A glycine sits partway along one helix of this target, leaving a dip in the surface among a lysine, a phenylalanine and two leucines. The protein is a putative GNAT-family acetyltransferase from Nitrososphaerota, possibly just one domain of it.

Target sequence: MKVCYDFLNSSYDISKLDFTEEDGTDPLLVDEFAKSKARSYHQNKLSTVRVVKYKDIVVGYFAVSMFSISVEQLATDEKVSVATPLRYPSMLLGQLGVDKKYRGNGIAKEICKFCLGLAQDVGEKVACRYIVLQTNEKRTKLYEDYDFVRSPKKPDNGKIWMYTKLS

The starting binder is an 81-residue helical miniprotein: GLTFSEAIDEIDRRVRRVRRAIADDDDDDDDDPAVRRARRALKERTAREIRRLAAEYLAELEEGPEQFRLLVRGLLFLLLR

Predicted complex (target, then binder):
Amino acid sequence: MKVCYDFLNSSYDISKLDFTEEDGTDPLLVDEFAKSKARSYHQNKLSTVRVVKYKDIVVGYFAVSMFSISVEQLATDEKVSVATPLRYPSMLLGQLGVDKKYRGNGIAKEICKFCLGLAQDVGEKVACRYIVLQTNEKRTKLYEDYDFVRSPKKPDNGKIWMYTKLS
Amino acid sequence: GLTFSEAIDEIDRRVRRVRRAIADDDDDDDDDPAVRRARRALKERTAREIRRLAAEYLAELEEGPEQFRLLVRGLLFLLLR
């Protein structure tokens, strides 16, 4: 499914979309973020929010930011032995939501491909060793197709860090 | 000429084909230096073809050149990994 992206702005309203799970829950707080935080986070540079459009209809959003992932989340072979930093520079994919009506059309996969390219592009100008995200058990398989690896650290309240090295 | 969607689908197909071929030839052969060299050569040849195609497609695109560039970059990352 072909999608386009645009920065969140006053002409878009993602709060009217539904990002809850089929059972109505919001375990990753994607729906809550869309309804209460996305606009202010974008305006205050806490996250860069983009809407996802299909045929001029807003069907989703995602948010990225600068981040530093704790070394505790990384496998032992990811650690830089010479310097042993405690936090590694990364890009956080903090939010990824597809409206419930449009799920099952490969939109989340298109967003992942875009974010991998974006992180590579950012990494040319500011050190960015990883792209990272936090998800749950249900969605880990989505990200494993894009070479995200689950953190060896035990899940925290059902949330799992996943990462991939950008080199 | 190809549309934006057709151009991305062609590049995506080339990446998926190589990744599938490497996965199907998998197992204990992953440690063989000759196998590793052959896989790297296939990936690098494929990446060169994709960069050439992407440049041709980008020259023909009227809309979305930044989005196209970023998508191709993501696909090349997945290929060369």

The binder's fourth helix lies across that glycine, Gly117, with its first helix alongside. All swaps are in the binder, and residues numbered above 81 belong to the target. Every structure here is computed, as is every call on whether binding rises, falls or holds.

## Design 1: Asp12 and Gly64

The D12T and G64N variant is predicted to be beneficial. Thr12 gives up the aspartate's salt bridge to target Lys113, and loop position 64 has no steady contact before or after. The binder's Ser5 gains hydrogen bonds to Glu110 and Lys113, while its Arg19 loses a salt bridge to Asp147. These mixed changes offer no clear explanation. This becomes the working design.

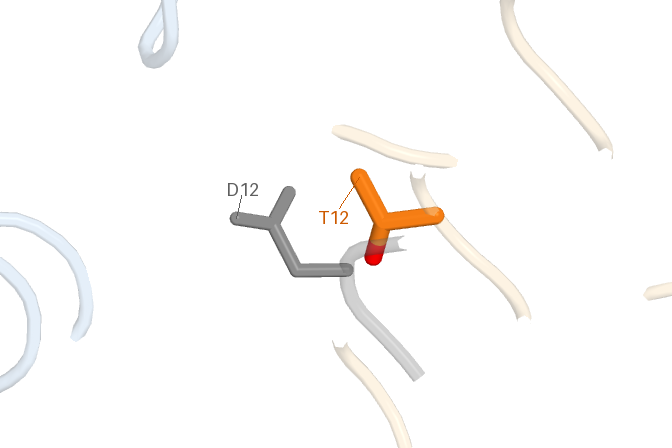
D12T, with the old binder laid onto the new pose and no target residue near enough to draw; close-ups show old side chains in gray, new in orange and target residues in blue. These views use one predicted model apiece and draw its polar contacts as dashes; the description keeps to bonds found in a majority of the models.

## Design 2: Arg16 and Leu75

The predicted binding verdict on R16I with L75F: worsened. Arg16 bonds to the backbone of target Asp145 and pairs with Asp147, and isoleucine can replace neither interaction. Phe75 meets Lys113 as leucine does. The lost polar contacts may be the cost, and both swaps are dropped.

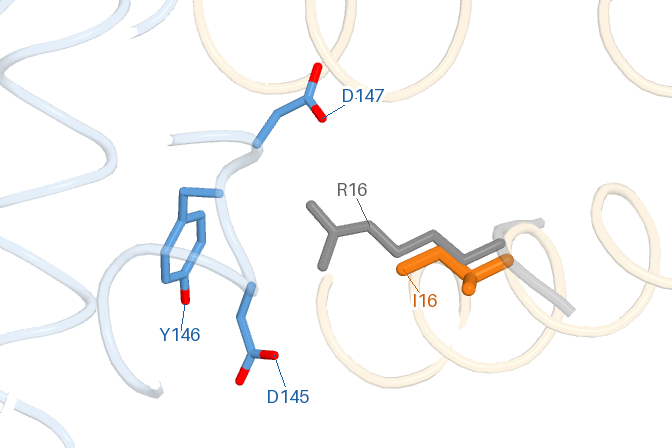
R16I beside target Asp145, Tyr146 and Asp147.

## Design 3: Leu2, Ile50 and Leu71

With L2M, I50V and L71I, the modelled interface binds worse. Binder positions 2 and 50 stay clear of the target, while Ile71 adds Phe114 to the leucine's contact with Lys113. The contacts don't account for the decline, and the working design stands.

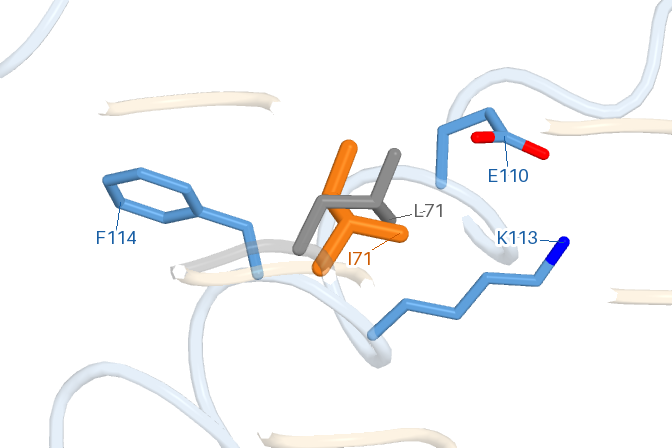
L71I near target Glu110, Lys113 and Phe114.

## Design 4: Leu78 and Arg81

On computation, L78E with R81M seems to hurt binding badly, and the binder cannot be placed reliably. In the working design, Leu78 rests against target Leu116, Tyr146 and Asp147, while Arg81 pairs with Asp147 and hydrogen-bonds to Thr164 and the Lys165 backbone. Glutamate would bring charge into a largely greasy spot, and methionine cannot make arginine's bonds. Neither is kept.

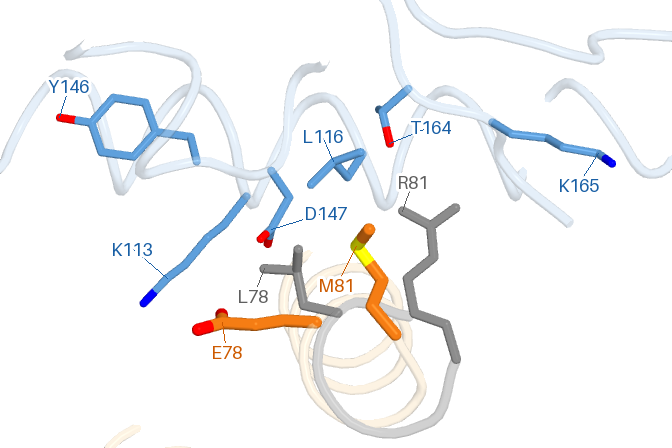
L78E and R81M among target Leu116, Tyr146, Asp147, Thr164 and Lys165.

## Design 5: Ser5, Asp29 and Leu71

The S5T, D29G and L71I variant comes out as a predicted gain. Thr5 loses the serine's bonds to Glu110 and Lys113 and only grazes the target's Met1 and Lys2. Position 29 makes no steady contact, and Ile71 again reaches Phe114.

The first helix seems to resettle: its Phe4 meets target Lys2, Thr12 hydrogen-bonds to Lys113 and Arg19 recovers Asp147, though Asp9 lets go of Lys113. All three swaps enter the working design.

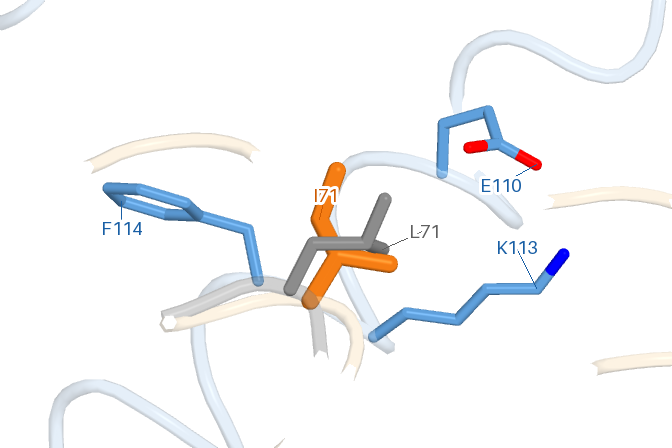
L71I with target Glu110, Lys113 and Phe114.

## Design 6: Ile71, Gly74 and Leu75

For I71F, G74A and L75A, the computed verdict is a steep decline. Phe71 loses target Phe114, and Ala75 falls short of Lys113. Gly74 skims Lys113, Leu116 and Gly117, whereas alanine presses on Lys113, so even a methyl group may crowd this spot. The first helix loses contacts too, and the design is set aside.

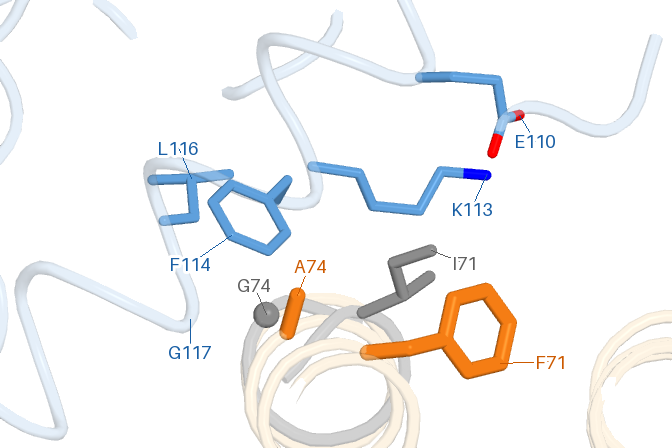
I71F and G74A facing target Lys113, Phe114, Leu116 and Gly117.

## Design 7: Ile71 and Gly74

The I71L and G74D variant is expected to bind far worse, and no trustworthy complex emerges. Earlier designs dock with Leu71, so suspicion falls on Asp74, which would push a charged group into the narrow space by target Leu116 and Gly117. The working design is unchanged.

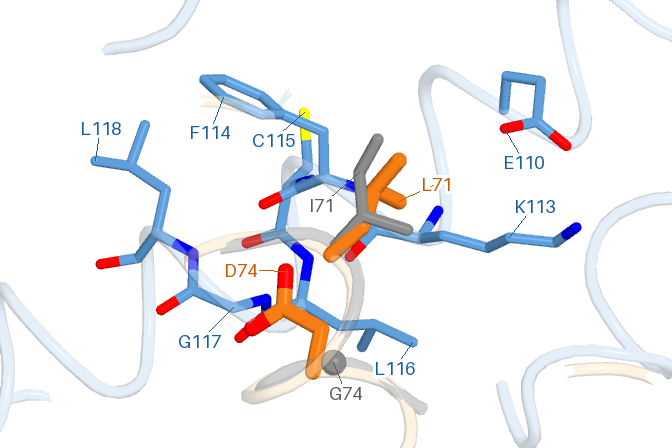
I71L and G74D, laid onto the earlier design's pose, by target Lys113, Phe114, Leu116 and Gly117.

## Design 8: Ile71, Gly74 and Arg81

Modelling suggests that I71Y, G74W and R81N hurt binding severely. Tyr71 adds hydrogen bonds to the target's Tyr5 and Glu110, and Trp74 reaches Lys113, Leu116 and Tyr146. But Asn81 merely brushes Ser167, giving up arginine's whole network, and the binder's Thr12 and Arg19 lose their partners. The new aromatic contacts apparently cannot compensate, and nothing carries forward.

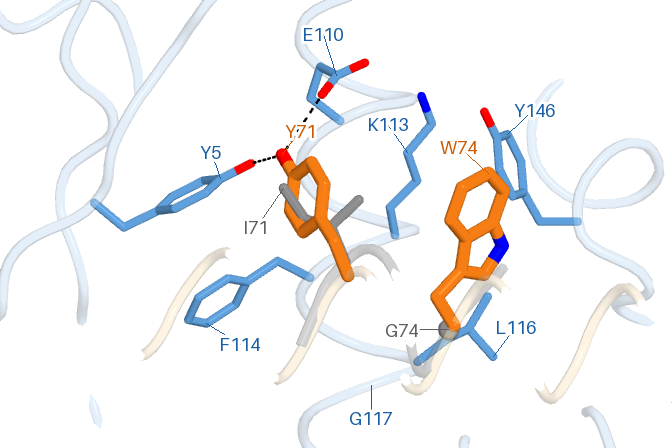
I71Y and G74W amid target Tyr5, Glu110, Lys113, Phe114, Leu116 and Tyr146.

## Design 9: Thr5 and Gly29

The T5S and G29D variant is predicted to be strongly detrimental. Ser5 regains its bonds to target Glu110 and Lys113, and Asp29 stays out of contact. The binder's Asp9 and Arg16 form salt bridges, while Phe4, Thr12 and Arg19 disengage.

This undoes design 5 except for Ile71, so that gain appears to need Thr5, Gly29 or both. Both stay.

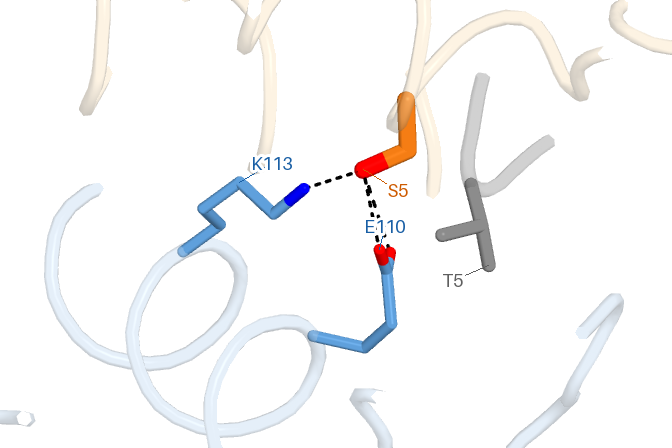
T5S near target Glu110 and Lys113, with the old binder laid onto the new pose.

## Design 10: Glu63, Arg69 and Leu75

The predicted verdict on E63N, R69K and L75I is much weaker binding, with no dependable placement. Beforehand, Glu63 grazes target Lys2, Arg69 pairs with Asp121 and Leu75 leans on Lys113. The swaps look mild, though lysine has less reach than arginine and isoleucine suits a helix less well than leucine. The cause is unclear, and all are dropped.

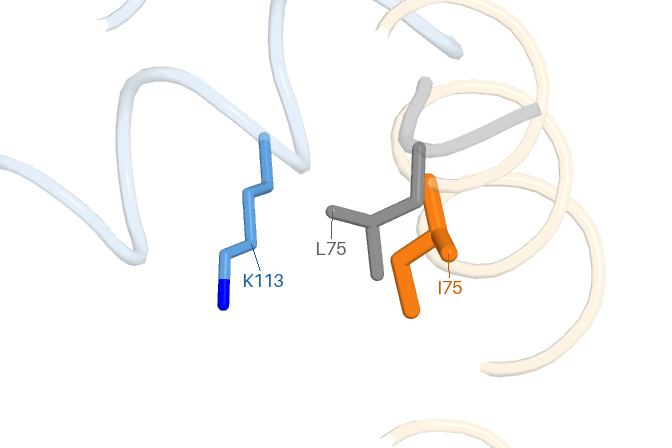
L75I next to target Lys113.

## Design 11: Gln67 and Phe77

With Q67M and F77Y, the computed interface binds far worse. Met67 still lies against the target's Tyr5 and Phe114 but loses glutamine's hydrogen bonds to the backbone of target Val3 and Tyr5. Tyr77 keeps the ring's contacts and adds bonds to Thr164 and Lys165. Losing the backbone bonds is a plausible cause, though the hydroxyl could also carry a cost. Neither swap survives.

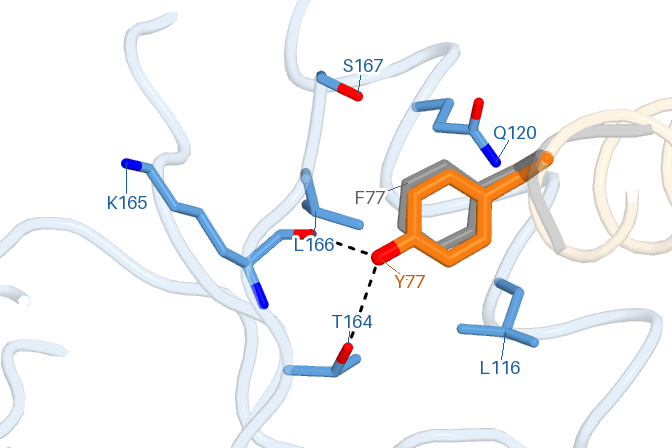
F77Y among target Leu116, Gln120, Thr164, Lys165 and Leu166.

## Design 12: Arg16 and Leu61

In the model, R16F with L61N seems to help binding. Arg16 has no steady partner in the current working design, whereas Phe16 settles against target Tyr146, ring to ring. Loop position 61 stays off the target. The binder's Arg19 also gains a bond to the Asp145 backbone, and Thr12 and Glu63 nestle against Lys113 and target Lys2, respectively. The aromatic contact may contribute, and both swaps join the working design.

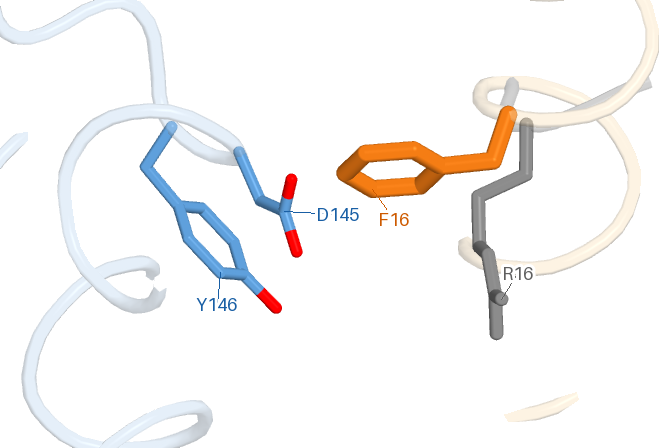
R16F beside target Asp145 and Tyr146.

## Design 13: Phe16 and Leu70

The F16M and L70F variant is predicted to be detrimental. Met16 still touches target Tyr146, and Phe70 adds Gly117 to leucine's contacts with Phe114, Leu118 and Asp121. However, the binder's Arg69 loses its salt bridge to Asp121. The larger ring may nudge the helix, or methionine may suit Tyr146 less well. Both are discarded.

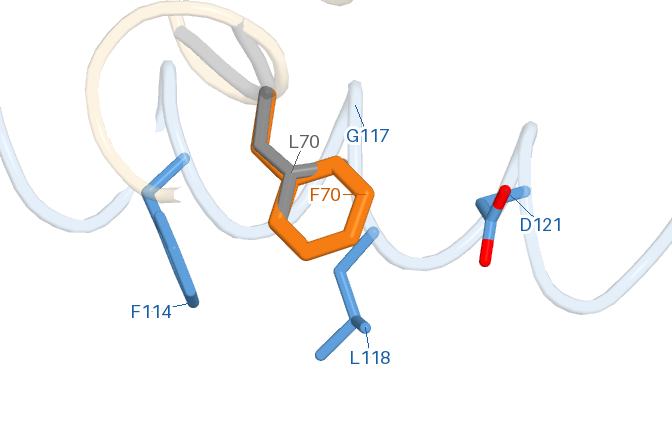
L70F against target Phe114, Gly117, Leu118 and Asp121.

## Design 14: Phe4, Phe16 and Arg73

The computed verdict on F4H, F16Q and R73Q: binding weakens. His4 keeps the contact with target Lys2, but Gln16 leaves Tyr146. Gln73 still meets Gly117 and Gln120, yet without a charge it forfeits the salt bridges to Asp121 and Glu124. Either loss could matter, and the working design holds.

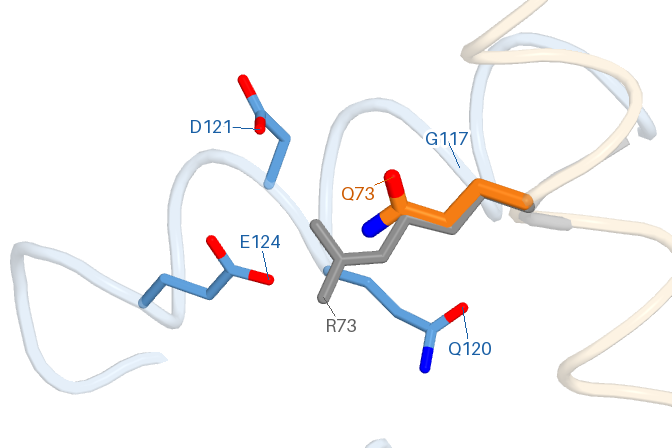
R73Q facing target Gly117, Gln120, Asp121 and Glu124.

## Design 15: Phe16 and Glu63

For the F16A and E63W variant, the interface is expected to bind much worse. Alanine is too short to reach target Tyr146, and Trp63 trades a salt bridge with target Lys2 for a glancing touch. The contacts that Thr12 and Arg19 gained in design 12 also vanish. Both flanks of the interface seem to loosen, and neither swap is kept.

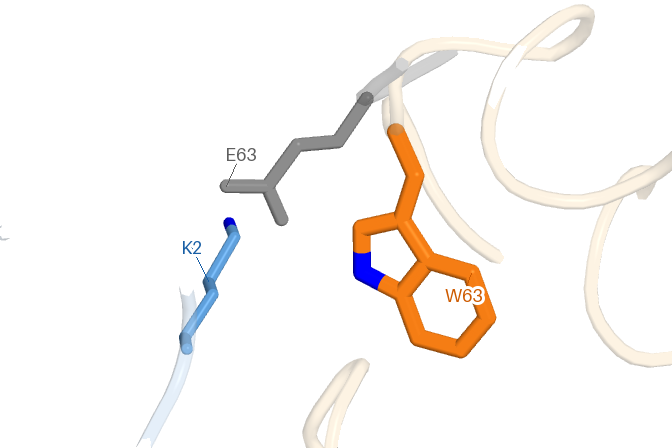
E63W near target Lys2.

## Design 16: Glu63 and Phe77

By prediction, E63L with F77G does heavy damage to binding. Leu63 cannot form the salt bridge to target Lys2. Gly77 removes the ring that lies among Leu116, Gln120 and Leu166, probably uncovering a hydrophobic patch and making the helix floppier. This design is dropped.

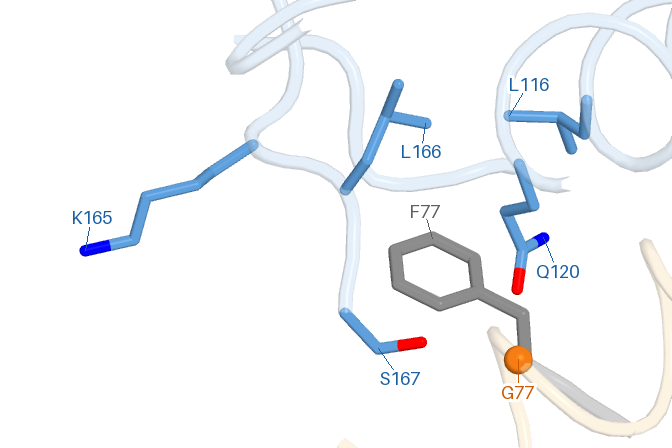
F77G by target Leu116, Gln120 and Leu166.

## Design 17: Gly74 and Leu75

The G74W and L75E variant is predicted to be highly detrimental, leaving the binder's position unresolved. Tryptophan puts bulk where glycine skims the target helix. Glutamate might in principle pair with Lys113, but it gives up leucine's greasy contact there. Trp74 does dock in design 8, so its size alone may not be the cause. The working design stays.

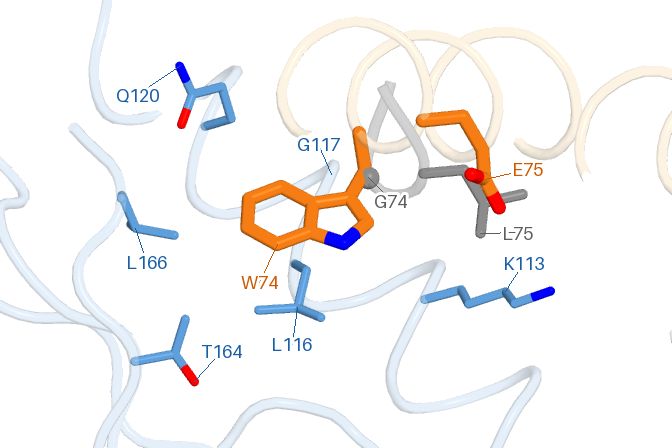
G74W and L75E near target Lys113, Leu116 and Gly117.

## What this target wants

The best overall is design 12, which carries S5T, D12T, R16F, D29G, L61N, G64N and L71I. Its interface is modelled with confidence, and its predicted binding is far better than the starting binder's.

Final sequence: GLTFTEAIDEITRRVFRVRRAIADDDDDGDDDPAVRRARRALKERTAREIRRLAAEYLAENEENPEQFRLIVRGLLFLLLR

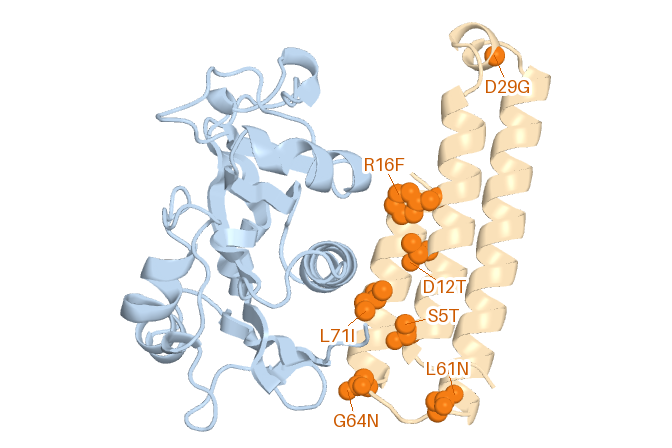
The final complex, with the target pale blue, the binder pale orange and side chains that differ from the start as orange spheres.

Every design changes several residues, so preferences at single positions are inferences. The predictions favor a hydrophobic face on the binder's fourth helix: Leu70 and Ile71 at target Phe114, Leu75 along Lys113, and Phe77 and Leu78 around Leu116. Within that face they favor glycine at 74, since every design with a side chain there fares far worse.

Around this core, they favor polar groups matched to specific partners. The binder's Glu63 pairs with target Lys2, and Gln67 bonds to the backbone nearby. Arg69 and Arg73 serve the acidic patch of Asp121 and Glu124, while Arg81 ties together Asp147, Thr164 and Lys165. On the first helix, the favored arrangement puts Thr12 at Lys113, an aromatic Phe16 at Tyr146 and Arg19 at Asp147. Thr5 and Gly29 are favored as a pair, despite making little or no contact.

The predictions argue against acids at 74, 75 or 78, against stripping the side chains at 16 or 77, and against removing the charges at 63, 73 or 81. Larger rings at 70 and 71, or tyrosine at 77, appear only in designs predicted to bind worse, even when they add contacts.